The target was a PqqD family protein from Acidobacteriota: MRENQIAPETMICRSEALLFNNLGNDIVMMDIEQGSYYGLEGTAARIWEFTEAPVTVGSLCDRLMSEYEVSPEQCRQEVAVFLDDLLSRKIVQIVDQTKS

The starting antibody Fv, with each chain numbered sequentially: VH: QVQLVQSGAEVKKPGSSVKVSCKASGGSGSIRKVSWVRQAPGQGLEWMGGIDTYFGTINYAQKFQGRVTITADESTSTAYMELSSLRSEDTAVYYCARLLLLGPTAEFWGQGTLVTVSS VL: DIVMTQSPDSLAVSLGERATINCKSSQSFEEIEDLVKHLAWYQQKPGQPPKLLIYWASYRASGVPDRFSGSGSGTDFTLTISSLQAEDVAVYYCQQSHKGLSTFGQGTKVEIK

The predicted pose of the binder on its target:
Amino acid sequence: MRENQIAPETMICRSEALLFNNLGNDIVMMDIEQGSYYGLEGTAARIWEFTEAPVTVGSLCDRLMSEYEVSPEQCRQEVAVFLDDLLSRKIVQIVDQTKS
Amino acid sequence: QVQLVQSGAEVKKPGSSVKVSCKASGGSGSIRKVSWVRQAPGQGLEWMGGIDTYFGTINYAQKFQGRVTITADESTSTAYMELSSLRSEDTAVYYCARLLLLGPTAEFWGQGTLVTVSS
Amino acid sequence: DIVMTQSPDSLAVSLGERATINCKSSQSFEEIEDLVKHLAWYQQKPGQPPKLLIYWASYRASGVPDRFSGSGSGTDFTLTISSLQAEDVAVYYCQQSHKGLSTFGQGTKVEIK
């Protein structure tokens, strides 16, 4: 069992602090506060699109596996690592699931 | 477990073409993202090109532009690489590789297909 | 195209000692940071296909022993074998990709001293 993977029930959403633009299948982002430019290509850009509205990590992985025929273990591992990096850069954020 | 099984070794004459197949089985059986890499005897790995059927993109290394054609048939889970106008320096083992979901890193490799070009 | 240069071309290391392989990309600074690092390391033994060791510069592939580690960013990357074992005798390749194109380094042969 792998350690430190973001939990499948974690709900995430893209940060509102970023400007972005599509370039074909790719995305270019600007973090205005930090003055940083980031790029996402292909499938990584697709994952970014899924975070437009709150989505659990598990649901995101399930959607990717239905669209891409990849091994479930590798898919979950790649998504977890990628989302952890996006969280650390505040490109996405964890949102509270407990609403009244 | 995913396996990539390639077609058997071939002996070709200069000026001819070769088409190598790569069939995915086990696991998901998907052939959506594949690269082709060759290795001449005693030499290093040389990337030839790749295909991503989800985005409909095909890219070729400049060295092979005009001689290589990469295709995939998702219904049979098989990718193909065809190299035309063969020369003796095209003698090599040709590998297919299935890529990670994120990015072009080769996760699984086929067993290799030896293509010998001799006059 | 990106040119990937590995150093050294060959390396002889005593059993249990550290082996270090460097990979340098010809690509200069980019204004836009790719969030998925497109740098990988592969091991190849005679008569076998390559095997993935490290993806995204620093993550070990499944089943790869923890004595293998990758590090680096930008144009300079390193594969480290912390305690060389007999089964680690192989040729090692780095690979970088950009905009759908990919390039391997020339390879580094690792032998037991």

Every verdict on binding here came from a predicted score for the interface, and the structures too were computed rather than measured.

The first trial, light-chain E31D in CDR-L1, left predicted binding about the same. Glutamate only grazed target Y37, and so did the shorter aspartate. With the charge kept and so little contact at stake, there was probably little to alter. The starting design remained the template, the running best on which each new trial was built.

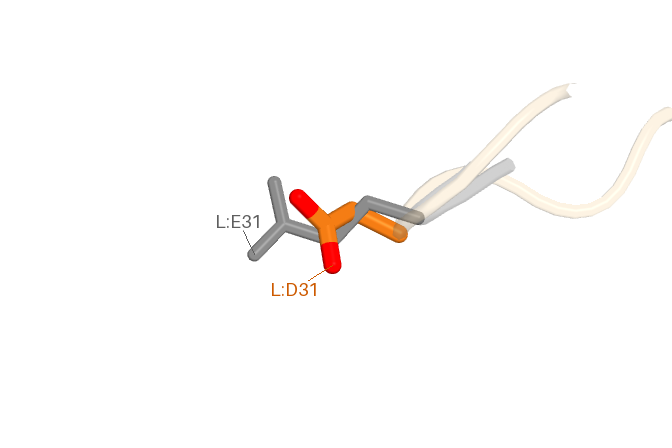
Light-chain E31D, with the old side chain gray and the new one orange; target residues, blue in the close-ups, were too distant to draw here. Throughout, dashed lines are the polar contacts of just the one model drawn; the text goes by what most predictions agree on, which may be fewer bonds.

Light-chain I32V/L35A, also in CDR-L1, came out level with the template by the score and was not kept. Valine held on to target Y37 and Y38 but no longer reached V28. Alanine gave up leucine's packing against target Y38, R89 and I91, while keeping the contact with L40 and the main-chain hydrogen bond to G39. Its backbone also bonded to target R89. The tolerance for smaller side chains suggested that this loop relied partly on its backbone.

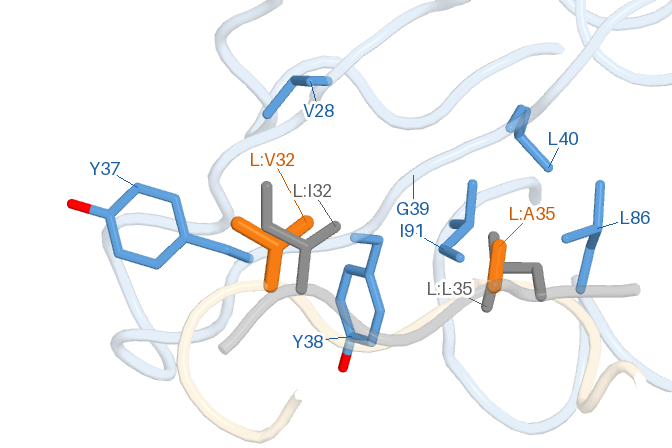
Light-chain I32V/L35A beside target V28, Y37, Y38, G39, L40, L86 and I91.

In CDR-L3, light-chain K99G brought neither a predicted gain nor a loss, and the template stood. Lysine had formed a salt bridge with target E41, which glycine hardly reached. The bridge apparently added little, as can happen when the attraction between two charges only just repays the cost of shedding their water.

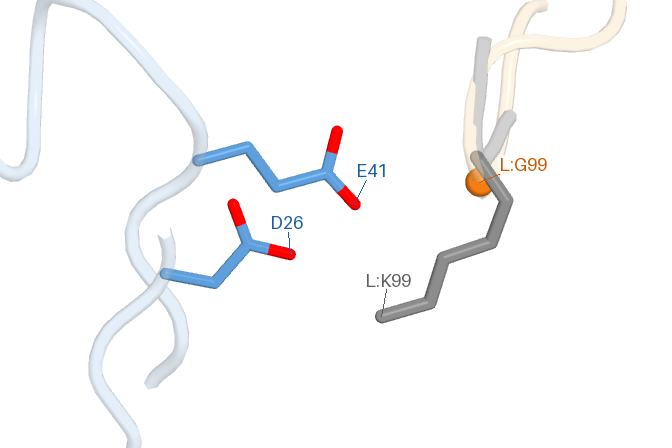
Light-chain K99G near target D26 and E41.

Heavy-chain F55L/L102Y was predicted to weaken binding greatly and was discarded. In the template, heavy-chain F55 of CDR-H2 rested against target N25, G42, T43 and Y68. Heavy-chain L102 of CDR-H3 sat among the target's helical residues T43, A44, I47, E78 and F82. The variant could not be placed reliably, so its contacts were unknown. A bulky tyrosine with a polar hydroxyl may have fitted that largely nonpolar site poorly, although losing the phenylalanine ring could also have mattered.

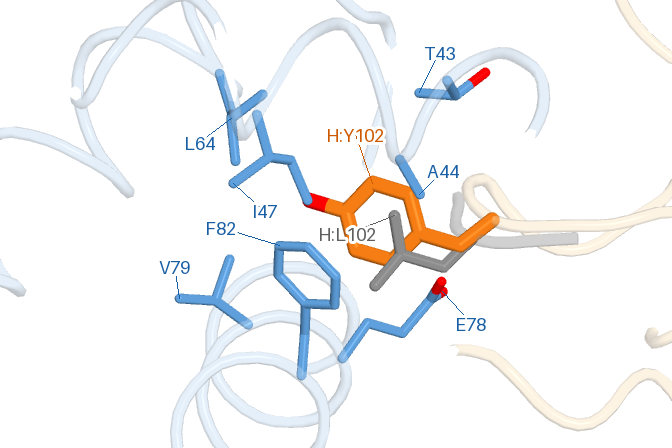
Heavy-chain L102Y among target T43, A44, I47, L64, E78, V79 and F82.

Light-chain Y59N, in CDR-L2, gave a predicted gain and became the template. Tyrosine had lain against V81 on a target helix, whereas the smaller, polar asparagine only brushed it. Elsewhere, heavy-chain R32 lost its contact with target Y68. These reduced contacts did not explain the improvement.

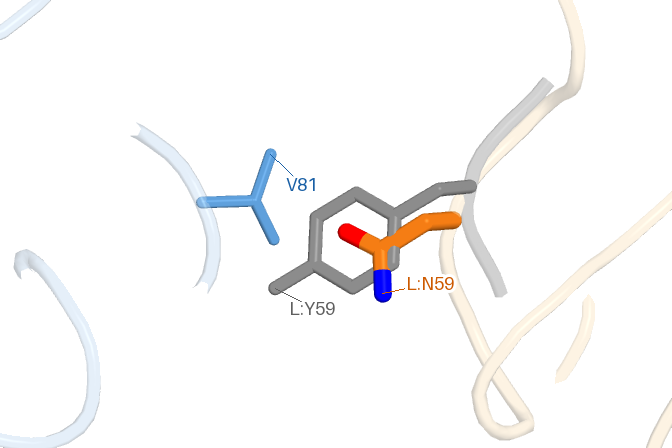
Light-chain Y59N next to target V81.

The pairing of heavy-chain S28V with light-chain D34M was expected to enhance affinity, and both substitutions were carried forward. In CDR-H1, serine had touched target V70, while valine spread across E69, V70 and S71 of the same target loop. In CDR-L1, aspartate had held a negative charge near target E41, and the neutral, flexible methionine instead lay along G39, L40 and E41. Heavy-chain L102 stopped packing against target E78. Broader packing at the substituted sites was a plausible source of the gain, but the trial could not separate their contributions.

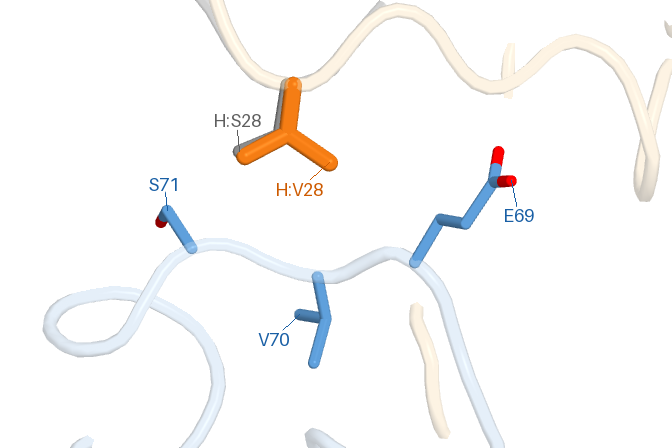
Heavy-chain S28V alongside target E69, V70 and S71.

A large predicted loss followed from heavy-chain L101V/L102Y with light-chain L35Y, so the leucines stayed. In the template, heavy-chain L101 contacted target T43, Y68, V70 and C75, with backbone hydrogen bonds to T43 and E78. Heavy-chain L102 lay beside it, and light-chain L35 nestled among target Y38, L40, L86, R89 and I91. No trustworthy arrangement emerged for the variant. The tyrosines might have crowded sites that suited leucine, and the shorter, beta-branched valine might have disturbed CDR-H3.

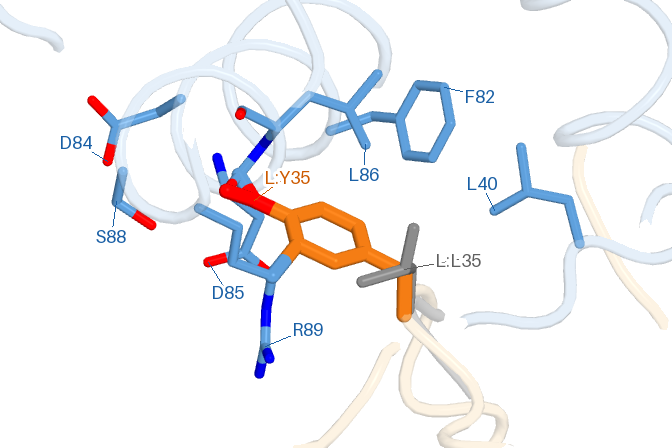
Light-chain L35Y with target L40, F82, D85, L86 and R89 among its neighbors.

Light-chain L35I/V36I made no appreciable difference to predicted affinity and was set aside. Isoleucine at position 35 retained target Y38, L40 and R89 and the main-chain bond to G39, but lost L86 and I91. At position 36, isoleucine met target F82 just as valine had. This part of the target seemed to accept modest reshaping of aliphatic side chains.

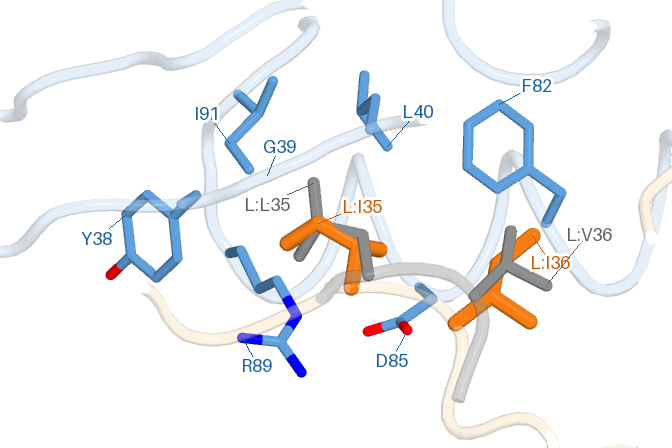
Light-chain L35I/V36I facing target Y38, G39, L40, F82, D85, R89 and I91.

By the score, light-chain E31R/E33Y was far inferior to the template. Light-chain E33 had paired its backbone with Y37 and G39 of a target strand, leaned on Y38 and formed a salt bridge with R89. Tyrosine kept only the bond to G39. Arginine at position 31 made no lasting contact, and the neighboring light-chain I32 and M34 each lost some packing. Loosening of the strand pairing and loss of the bridge offered a likely explanation, though the charge reversal at position 31 could have contributed.

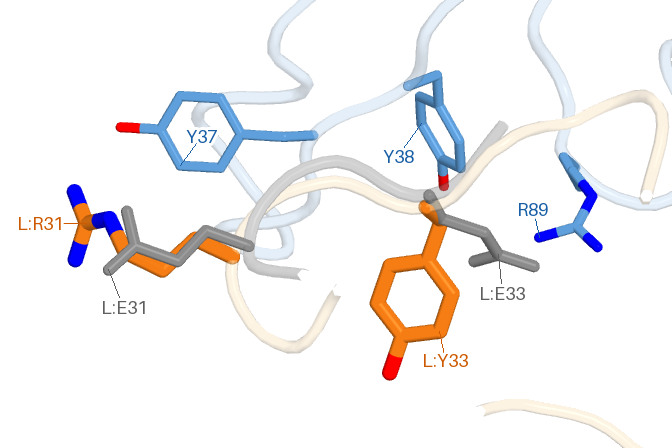
Light-chain E31R/E33Y near target Y37, Y38 and R89.

Heavy-chain L101R/L102F was expected to reduce affinity sharply and was dropped. The leucines had covered a largely nonpolar surface that included target I47, Y68, V70 and F82, and the variant had no dependable binding geometry to compare. Arginine would have brought a long, charged side chain into that setting, and phenylalanine a wide, rigid ring. Phenylalanine lacks tyrosine's hydroxyl, so if position 102 was responsible here and earlier, size or shape was the likelier common problem.

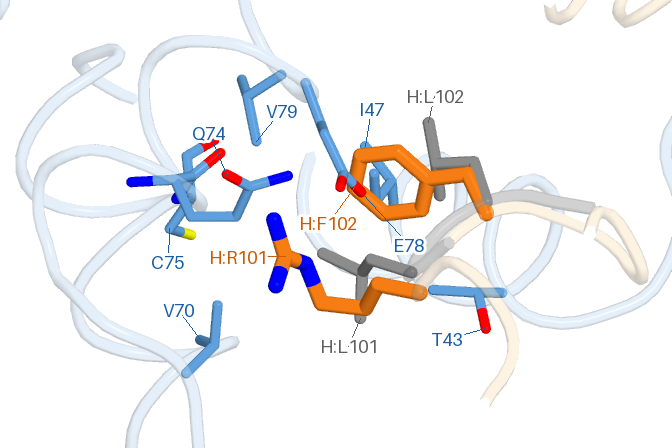
Heavy-chain L101R/L102F amid target T43, I47, V70, Q74, C75, E78 and V79.

With heavy-chain V28I/R32G and light-chain M34E, predicted binding held steady and the template was unchanged. Isoleucine covered target E69, V70 and S71 as valine had, and neither arginine nor glycine at heavy-chain position 32 engaged the target consistently. Glutamate still lay against target G39 and E41, but lost L40 and put a negative charge back beside E41. That this was tolerated argued against charge relief alone as the reason for the earlier gain from heavy-chain S28V with light-chain D34M.

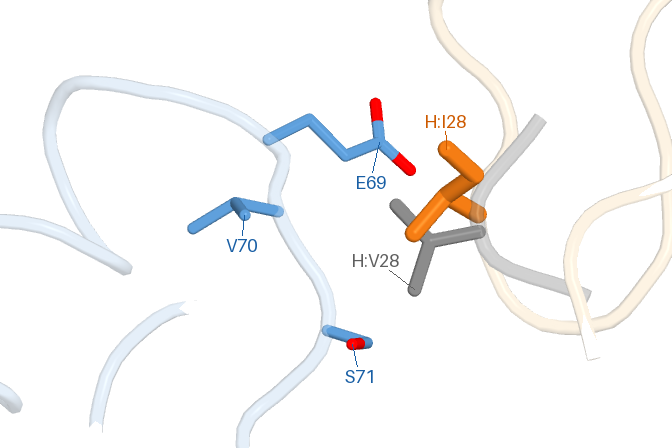
Heavy-chain V28I beside target E69, V70 and S71.

The trial of heavy-chain G29W/Y54L produced a predicted loss and was not adopted. In CDR-H2, leucine preserved tyrosine's contact with target Y68 but had no hydroxyl to bond to the backbone of E69. In CDR-H1, glycine had skimmed target E69, whereas tryptophan reached Q74. Heavy-chain R32 gained a salt bridge to target E69, but heavy-chain V28 came away from target E69 and V70, and heavy-chain F55 from target T43. The large indole may have displaced its loop, the missing hydrogen bond may have mattered, or both.

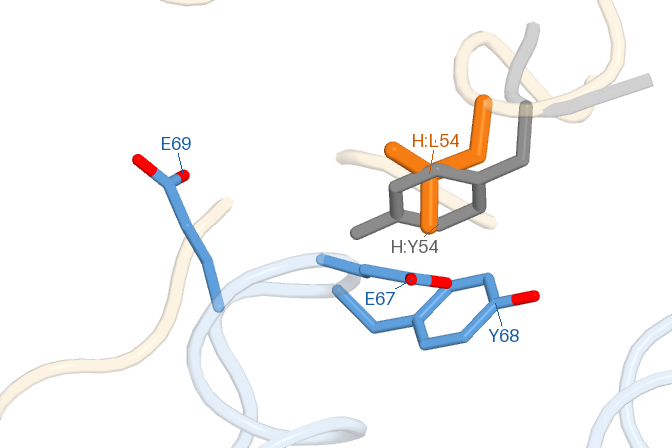
Heavy-chain Y54L next to target E67, Y68 and E69.

Light-chain W56L/N59D, in CDR-L2, was predicted to weaken binding substantially and went no further. Tryptophan had spanned E78, V81 and F82 on a target helix, while leucine scarcely reached V81. Aspartate did contact target V81, but added negative charge near an already acidic helix. Heavy-chain contacts shifted too, with V28 losing target V70 and S71. Removing the broad aromatic surface seemed the likeliest cause, although its effect was not isolated from that of the new charge.

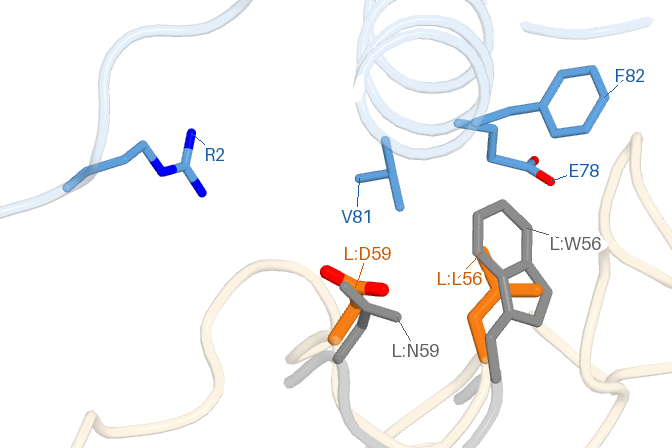
Light-chain W56L/N59D with target R2, E78, V81 and F82.

Heavy-chain R32K/G56D together with light-chain L101I was superior by the score, and all three substitutions entered the template. Arginine had lacked a stable partner, whereas lysine settled against target E69, an acidic residue suited to a positive neighbor. Heavy-chain position 56 in CDR-H2 and light-chain position 101 in CDR-L3 had no persistent target contact before or after, and heavy-chain F55 lost its contact with target Y68. The lysine contact might have helped, but so might indirect effects of the other two on loop shape.

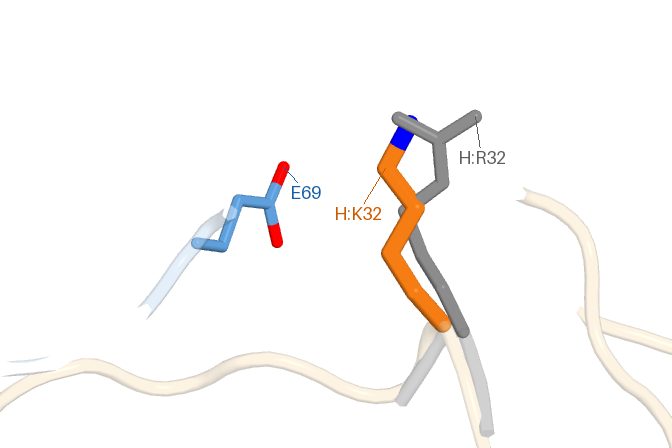
Heavy-chain R32K beside target E69.

For heavy-chain I31N/L101Q with light-chain M34G, the result was a large predicted loss, and the template stood. Heavy-chain I31 had only brushed target E69, but heavy-chain L101 had packed against target T43, Y68 and V70, and light-chain M34 against target G39, L40 and E41. The variant's placement was too uncertain to read new contacts. Polar glutamine may have been a poor substitute for leucine, while glycine removed a packing side chain and could have made CDR-L1 more flexible.

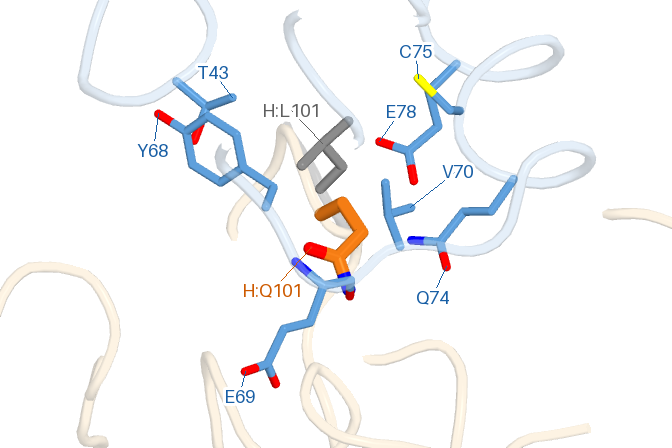
Heavy-chain L101Q, overlaid on the template's pose, with target T43, Y68, E69, V70, Q74, C75 and E78.

The best design overall carried heavy-chain S28V/R32K/G56D and light-chain D34M/Y59N/L101I, and it was far superior to the start by the score.

Its sequence: VH: QVQLVQSGAEVKKPGSSVKVSCKASGGVGSIKKVSWVRQAPGQGLEWMGGIDTYFDTINYAQKFQGRVTITADESTSTAYMELSSLRSEDTAVYYCARLLLLGPTAEFWGQGTLVTVSS VL: DIVMTQSPDSLAVSLGERATINCKSSQSFEEIEMLVKHLAWYQQKPGQPPKLLIYWASNRASGVPDRFSGSGSGTDFTLTISSLQAEDVAVYYCQQSHKGISTFGQGTKVEIK

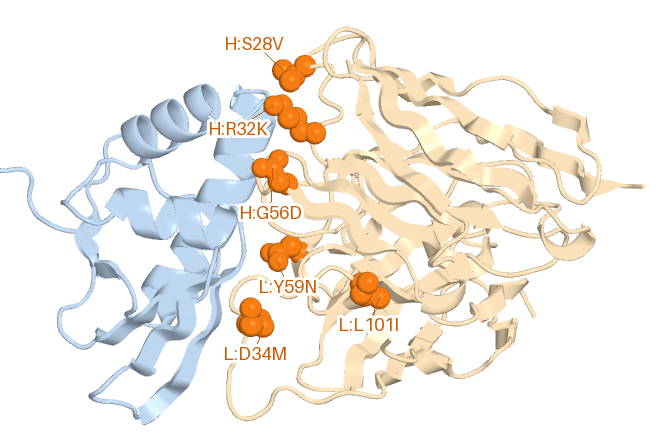
The whole final complex, with the target pale blue, the binder pale orange and the side chains that differ from the start as orange spheres.

Against this target's helices, the predictions favored leucines at heavy-chain positions 101 and 102, with backbone bonds to target T43 and E78, and a broad tryptophan at light-chain position 56. Along the target strand, they favored a CDR-L1 backbone paired with target Y37 and G39, an acidic light-chain E33 facing target R89, and aliphatic side chains at light-chain positions 32, 35 and 36, where exact size mattered less. Around the target loop from Y68 to S71, the preferred combination was valine or isoleucine at heavy-chain position 28, lysine at 32 and a hydrogen-bonding tyrosine at 54. Light-chain position 34 accepted methionine or glutamate, and light-chain position 59 did better with asparagine than tyrosine.

The predictions disfavored designs that put an aromatic ring at heavy-chain position 29 or 102 or light-chain position 35, exchanged heavy-chain L101 for a shorter, polar or charged residue, or gave up heavy-chain Y54, light-chain E33 or light-chain W56. Each of those changes came with other substitutions, so each was a likely hazard whose individual cost remained unknown.